The starting design was a 70-residue minibinder directed at a VCP-like ATPase from Candidatus Methanofastidiosa, possibly a single domain of that protein.

Target sequence: MVLNMKEKNEVELVVGSAEKLDVGKGIVRIGPNTMRTMYLNYGEVVKIKGEKVTAAKALPDIEEDSDIIRMDSIIRKNSGALLGDKVIISRAEVKDAKAITLAPMQADMQFSGDLSSYFKDKFKDIPIVQNNIFAFEIFNRNLPFVVTKTNPIFW

Starting design: MPTVLISKERYREIVNKALSSSDDDGVTAVSLRGMKKVRIRIERAIERDDNGDRVREAYLITLIPEDFLQ

This is the structural model for those sequences.
């Protein structure tokens, strides 16, 4: 009998809401059995495809056999999925950024000063996908930004 | 003084293209993890009224990692 290695790189999960402590951290919660089926180590980055594509770090949920992926409202918006929708999950390729361009989504915003250490700190643990939205607390405001371009360029 | 001026029309085109994109082929995530320093380049779009007075500003903020941690 010849054993064929069966590798499943994609699964379909149902979108659920994030736990409060997970909000804004660029993470999703996936059932441990699902992560095992995907050969996905805790903390690895997954590609999440709904109507749009995003990425997040995958951590285990409490429920072993859950078919739910828990994600916050930003990740839901970036994947183009609503609560209860289905999304396709696969292991993501992550490359070192050479450049990331952000645009504030609110008109009439003004920035001054040196924000380099702030953005470095806020982005250091979050995977970033072109055309996605991220919200950051700046000057005691929660400000949304769109990623208009990343380098390297995908192809 | 890394500020560069762009038109409001150019800024709106960039933002609208990003917000309306649904292309997911070949998507790769990027990370700033492991970067030692990040330099910022800022491009401004300025809308002016009929008197030339500044009415609105908008920004493109480009983060450029300089070196990786060894």
């Amino acid at each position: 009998m010849v054993l064929n290695m069966k590798e499943k790189n994609e699964v379909e999960l149902v979108v659920g809401s994030a736990e409060k402590l997970d909000v804004g951290k660029g993470i999703v919660r996936i059932g441990p059995n699902t992560m095992r089926t995907m050969y996905l180590n805790y903390g690895e980055v997954v590609k999440i495809k709904g109507e749009k594509v995003t990425a997040a770090k995958a951590l285990p949920d409490i429920e072993e056999d859950s078919d739910i992926i828990r994600m916050d409202s930003i990740i839901r918006k970036n994947s183009g999925a609503l609560l209860g929708d289905k999304v396709i999950i696969s292991r993501a390729e992550v490359k070192d950024a050479k450049a990331i361009t952000l645009a504030p989504m609110q008109a009439d915003m003004q920035f001054s000063g040196d924000l380099s250490s702030y953005f470095k700190d806020k982005f250091k643990d979050i995977p970033i996908v072109q055309n996605n939205i991220f919200a950051f607390e700046i000057f005691n405001r929660n400000l949304p930004f769109v990623v208009t371009k990343t380098n390297p360029i995908f192809w | 003084m890394p500020t560069v001026l762009i038109s409001k029309e150019r800024y709106r085109e960039i933002v609208n293209k990003a917000l309306s994109s649904s292309d997911d082929d070949g998507v790769t995530a990027v990370s700033l993890r492991g970067m030692k320093k990040v330099r910022i380049r800022i491009e401004r779009a300025i809308e002016r009224d009929d008197n030339g007075d500044r009415v609105r500003e908008a920004y493109l903020i480009t983060l450029i990692p300089e070196d990786f941690l060894q």

The binder sat against the target mainly through backbone hydrogen bonds between strands. Its second strand paired with target residues Glu93, Lys95, Ala97 and Ile128, and its fourth with target Ile100 and Leu102. Its first helix lay over target Asn131, Val146 and Thr148, while its third strand met the target helix carrying Leu115 and Lys120.

All structures and outcomes described here were computed from predicted interfaces, not measured. Each step was made on the running best and compared with it.

## Step 1: Leu19Met

Leu19Met was expected to make little difference, and the running best stood. In the binder's first helix, leucine had packed against target Ile133 and Val146, whereas methionine kept only Val146. Small gains elsewhere, including a hydrogen bond from binder Tyr59 to the backbone of target Met109, may have offset the loss.

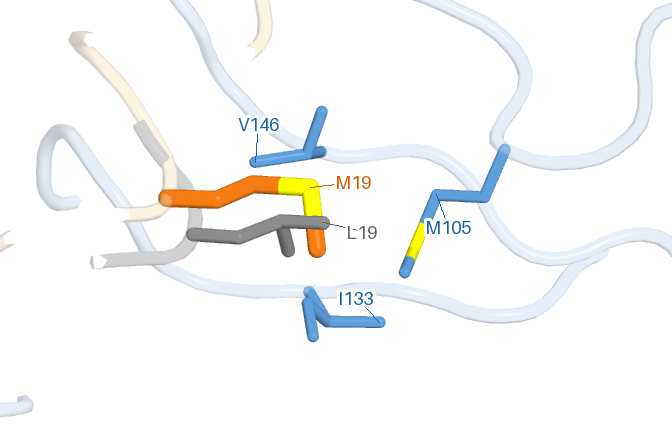
Leu19Met near target Met105, Ile133 and Val146, with the old side chain gray, the new one orange and target residues blue. These views use one predicted model apiece and draw its polar contacts as dashes; a bond that most other predictions lack is treated as absent in the text.

## Step 2: Leu63Phe

With Leu63Phe, predicted binding was about the same, so leucine stayed. Both residues, in the binder's fourth strand, paired with the backbone of target Ile100 and lay against target Phe119 and Phe123. The ring also reached target Leu102, but leucine apparently served this hydrophobic patch well enough.

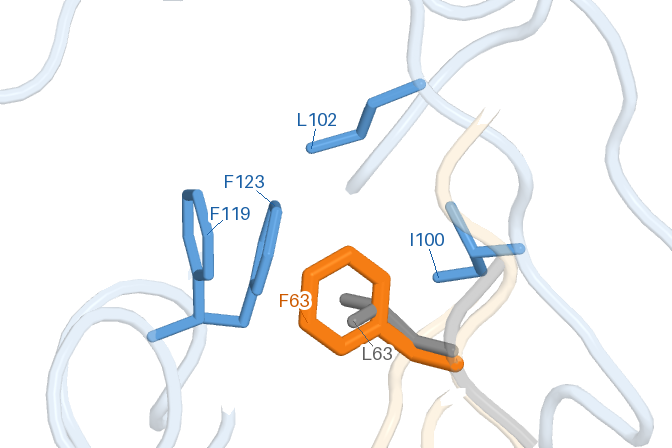
Leu63Phe beside target Ile100, Leu102, Phe119 and Phe123.

## Step 3: Ser31Val

Ser31Val was expected to help and became the running best. Valine kept serine's backbone bonds to target Lys95 and Ala97 and added packing against target Asp125. Nearby, binder Leu32 gained a backbone bond to that aspartate, and binder Arg33 formed a salt bridge with target Asp96. Valine favors an extended backbone, so it may have steadied the second strand and the following loop.

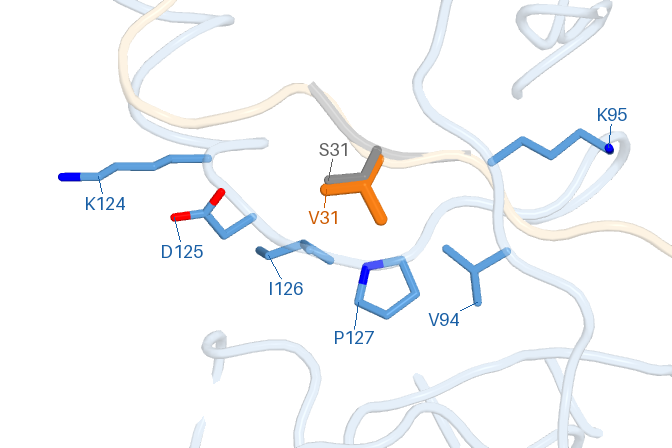
Ser31Val with target Val94, Lys95, Asp125 and Pro127.

## Step 4: Lys36Gln

Lys36Gln was expected neither to help nor to hurt appreciably, and was not kept. This third-strand residue bonded to target Lys120 through its backbone both before and after, which probably explains why removing its charge mattered little.

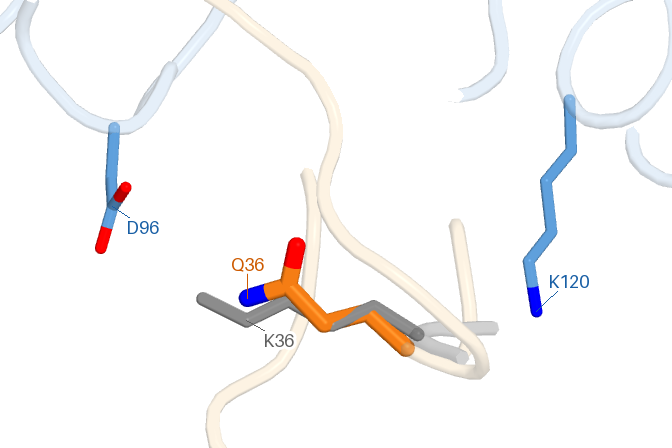
Lys36Gln near target Asp96 and Lys120.

## Step 5: Ile61Tyr

The next change, Ile61Tyr, was expected to help and was carried forward. Isoleucine, in the fourth strand, had paired with the backbone of target Leu102 and packed against target Pro104 and Phe111. Tyrosine retained these and extended to target Leu115 and Phe145, suggesting that the ring filled a hydrophobic recess more completely. Binder Tyr59 meanwhile exchanged its contacts with target Pro104, Met109 and Phe111 for one with Gln110.

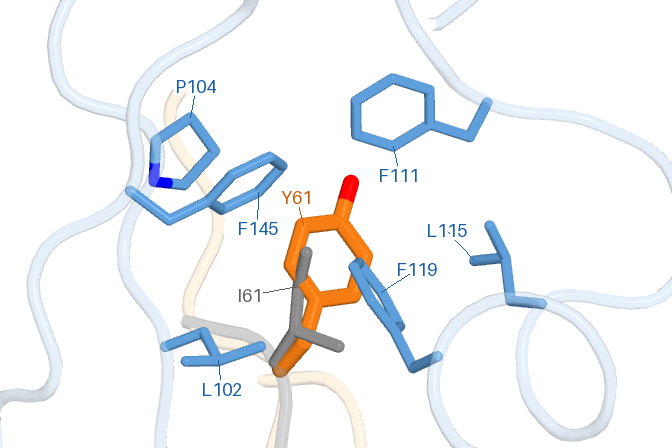
Ile61Tyr among target Pro104, Phe111, Leu115 and Phe145.

## Step 6: Val27Asp

Val27Asp was expected to hurt and was discarded. In the loop before the second strand, valine had rested on target Val53 and Val129. Aspartate gave up both for a salt bridge with target Lys47, and binder Asp24 lost its own bridge to target Lys49. The new charge pair seemed a poor exchange for the nonpolar packing and the existing bridge.

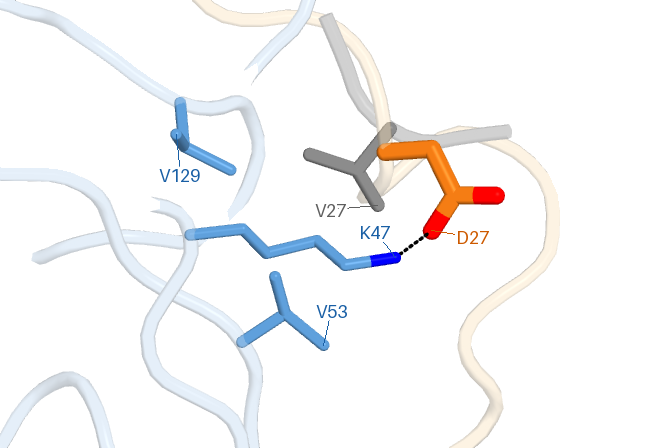
Val27Asp with target Lys47, Val53 and Val129.

## Step 7: Asp25Asn/Ala58His

Together, Asp25Asn/Ala58His were expected to help, and both entered the running best. Binder loop position 25 had no persistent contact with the target in either form. In the fourth strand, Ala58 had none either, and histidine only grazed target Ala107. The contacts did not explain the gain, and neither change could be credited alone.

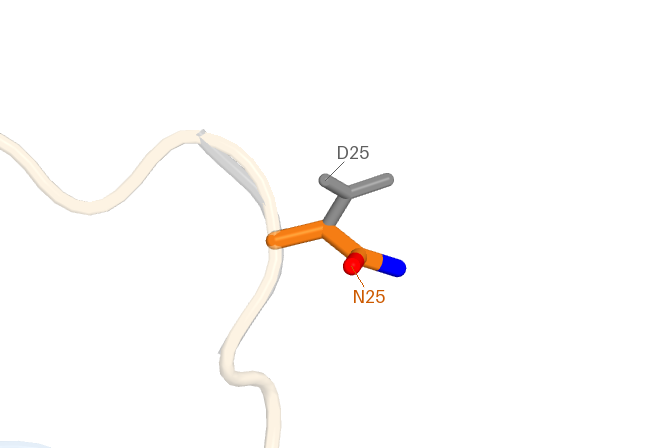
Asp25Asn, with no target residue close enough to be drawn.

## Step 8: Val30Ala/Tyr59Ile

Val30Ala/Tyr59Ile was expected to hurt, leaving the running best unchanged. In the second strand, valine had nestled among target Ala97, Ile100, Ile128, Thr150 and Pro152. Alanine preserved the backbone pairing but packed only against Ala97 and Thr150, probably leaving the pocket underfilled. In the fourth strand, Ile59 still touched target Gln110 but lost tyrosine's hydrogen bond to it and the packing against target Met109. Either change could have been responsible.

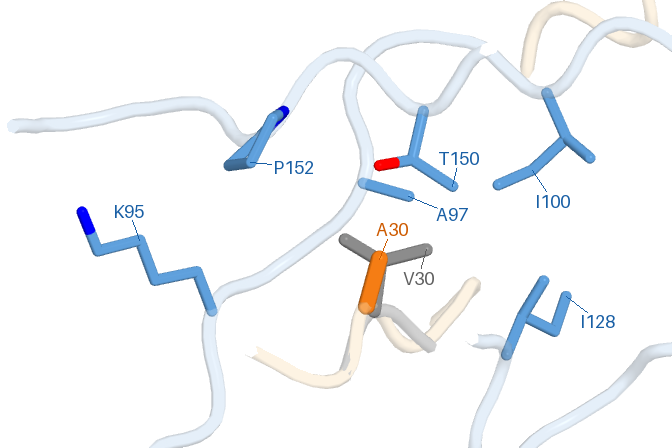
Val30Ala among target Ala97, Ile100, Ile128, Thr150 and Pro152.

## Step 9: Val4Arg/Lys37Arg

The pair Val4Arg/Lys37Arg was expected to help and was adopted. Position 4, in the binder's first strand, made no lasting target contact before or after, and third-strand Arg37 merely brushed target Lys120, as lysine had. The contacts left this improvement unexplained.

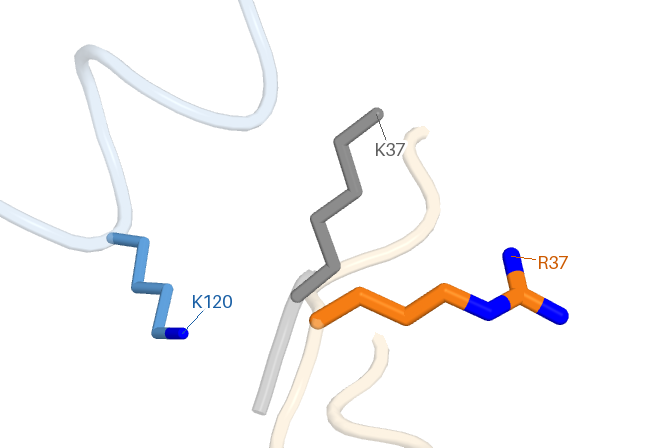
Lys37Arg beside target Lys120.

## Step 10: Ala18Ser/Arg33Gln

Ala18Ser/Arg33Gln was expected to hurt badly and was dropped. The variant could not be placed reliably on the target, so its contacts were unknown. Previously, Ala18 in the binder's helix had packed against target Thr148, and Arg33 in its loop had formed the salt bridge with target Asp96. Losing that charge, adding a hydroxyl at a close contact, or both could have contributed.

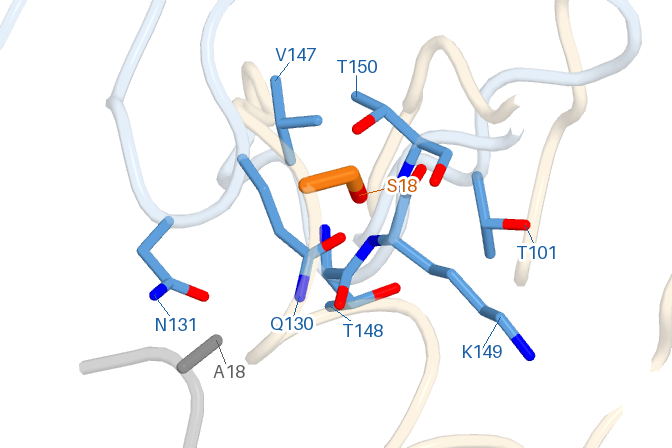
Ala18Ser laid onto the earlier design's pose, near target Asn131, Val147 and Thr148.

## Step 11: Asp24Glu/Val30Leu

Although chemically conservative, Asp24Glu/Val30Leu was expected to hurt and was not retained. The longer Glu24 lost aspartate's salt bridge with target Lys49 and scarcely reached target Val53. Leu30 kept its backbone pairing and gained target Lys95, but no longer packed against target Ile100, Ile128 or Pro152. Alanine had lost the same contacts, suggesting a pocket suited to valine's shape, though neither replacement was tested alone.

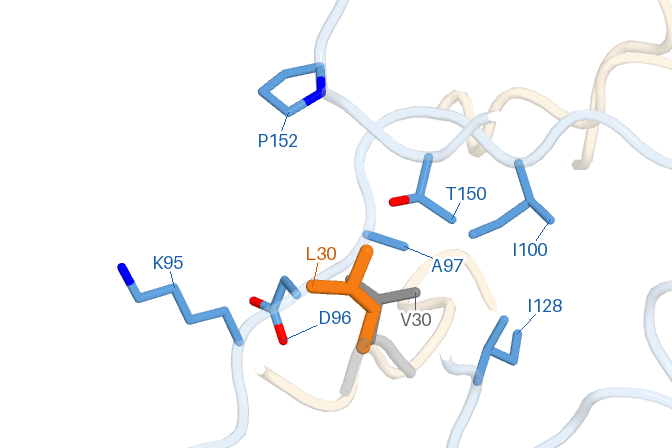
Val30Leu with target Lys95, Ala97, Ile100, Ile128 and Pro152.

## Step 12: Tyr11Val/Leu32Trp

Tyr11Val/Leu32Trp was expected to hurt severely, and the running best stood. In the binder's helix, valine lost tyrosine's light contact with target Ala103 and Pro104. In the loop, Trp32 kept leucine's contacts with target Ile100, Phe123 and Asp125 but lost Ala97, while binder Val30 parted from target Pro152. Tryptophan may have crowded the site, or removing tyrosine may have unsettled the binder's fold.

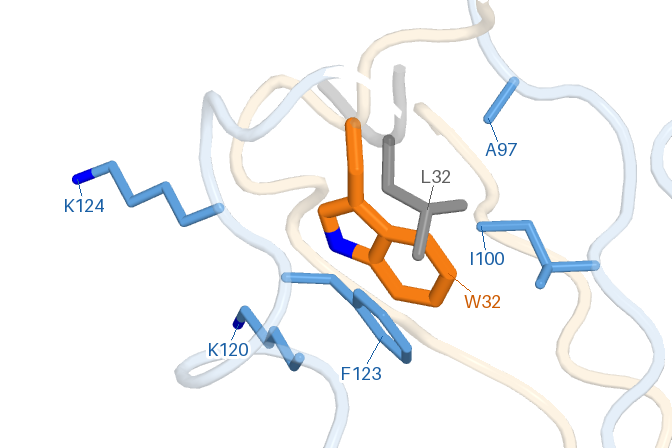
Leu32Trp near target Ala97, Ile100 and Phe123.

## Step 13: Tyr61Ile

Restoring isoleucine with Tyr61Ile was expected to hurt, so tyrosine remained. Isoleucine held on to target Leu102, Pro104 and Phe111, but lost the packing against target Leu115 and the hydrogen bond that tyrosine now made to the backbone of target Met109. This agreed with step 5 and supported a preference for tyrosine's longer reach.

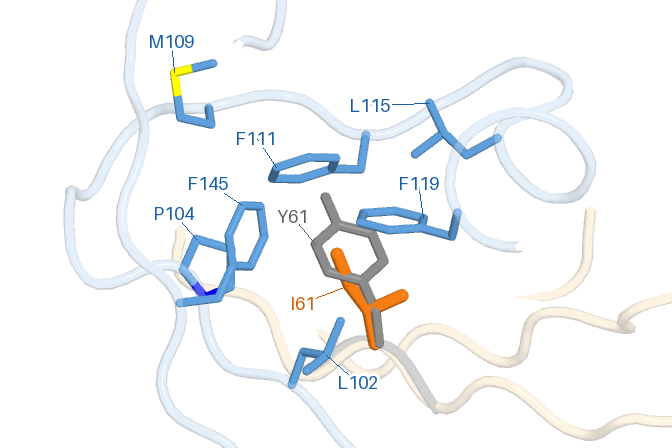
Tyr61Ile among target Pro104, Met109, Phe111 and Leu115.

## Step 14: Ile40Val

No clear effect was expected from Ile40Val, and isoleucine was kept. The shorter third-strand side chain still lay against target Leu115 and Ser116 but fell short of Phe119. Binder Tyr61 picked up that phenylalanine, perhaps compensating.

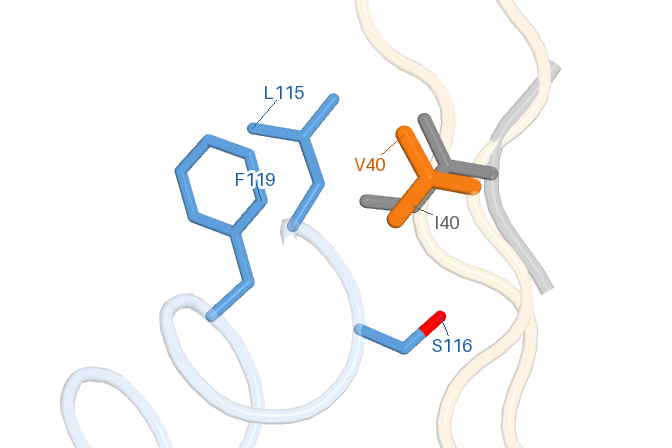
Ile40Val against target Leu115, Ser116 and Phe119.

## Step 15: Ile14Gln/Val38Trp

Ile14Gln/Val38Trp was expected to hurt greatly and was set aside. Isoleucine in the binder's helix had packed against target Thr148, whereas glutamine only skimmed Thr101, Thr148 and Lys149. Third-strand Trp38 stayed against target Lys120 but lost valine's backbone hydrogen bond to target Ser116. Binder Leu19 and Ser21 also lost hold of target Val146 and Asn131, respectively, suggesting that one or both changes had shifted the helix.

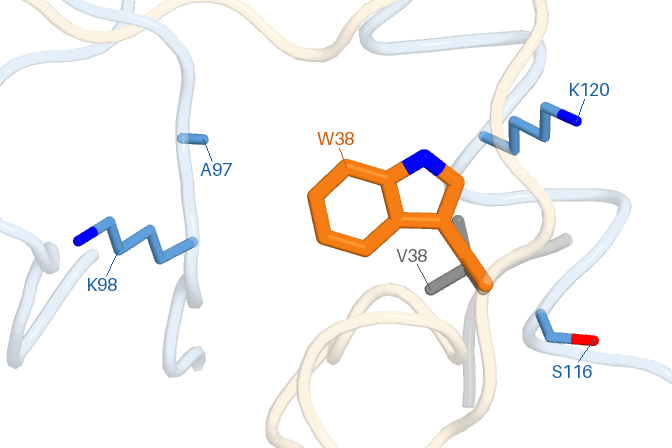
Val38Trp with target Ser116 and Lys120.

## Step 16: Ala18Thr/Leu19Phe

Ala18Thr/Leu19Phe was expected to hurt, and neither change was carried forward. Thr18 kept alanine's packing against target Thr148 and added hydrogen bonds to it and to target Gln130. Phe19 left target Val146 for Asn131. Binder Ile14 lost target Thr148, and binder Ser21 lost target Asn131, so the added bulk may have disturbed the seating of the helix despite the new bonds.

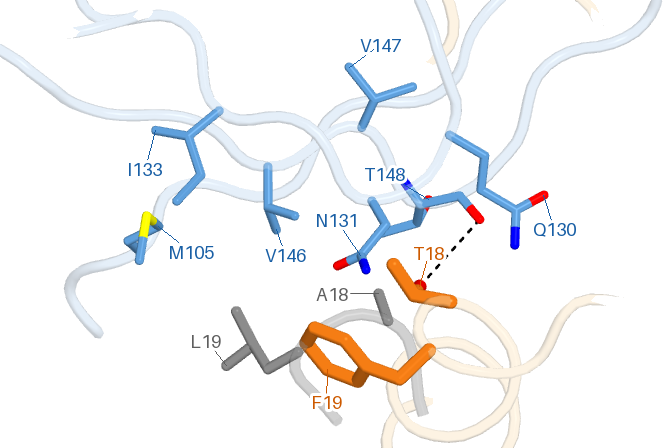
Ala18Thr/Leu19Phe near target Gln130, Asn131, Val146 and Thr148.

## The final design

The best design overall emerged from step 9 and carried Val4Arg/Asp25Asn/Ser31Val/Lys37Arg/Ala58His/Ile61Tyr. It was predicted to bind far better than the start, and its interface was modelled with confidence.

Final design: MPTRLISKERYREIVNKALSSSDDNGVTAVVLRGMKRVRIRIERAIERDDNGDRVREHYLYTLIPEDFLQ

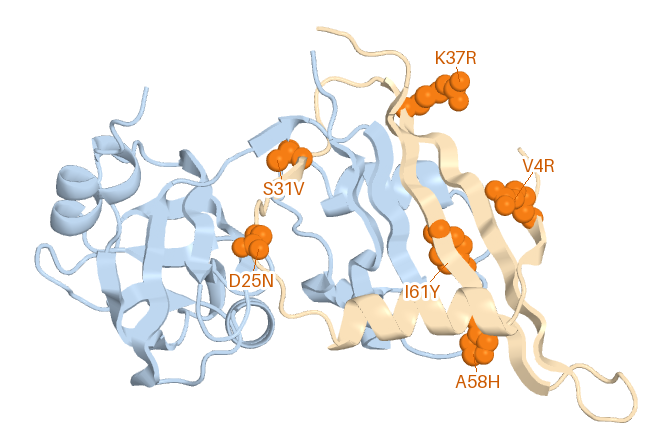
The final complex, with the target pale blue, the binder pale orange and side chains that differ from the start as orange spheres.

## What the target wants

The predictions favored a binder that paired its second and fourth strands with the target's backbone and filled the adjoining hydrophobic sites. Single changes gave the firmest guidance on binder positions. Tyrosine was preferred at 61, reaching target Phe111 and Leu115, and valine at 31, beside target Asp125. At 27, valine against target Val53 and Val129 outperformed aspartate. There was latitude for leucine or methionine at 19, leucine or phenylalanine at 63, isoleucine or valine at 40, and lysine or glutamine at 36.

Paired changes pointed, less certainly, to keeping binder Val30 and Leu32 around target Ile100, and nonpolar Ile14 and small Ala18 against target Thr148. They likewise supported the salt bridges from binder Asp24 to target Lys49 and from binder Arg33 to target Asp96, along with the hydrogen bond from binder Tyr59 to target Gln110.

The predictions disfavored variants with tryptophan at binder position 32 or 38, a resized side chain at 30, or polar replacements at 14 or 18. New salt bridges and hydrogen bonds brought no expected benefit where they came at the cost of established nonpolar packing.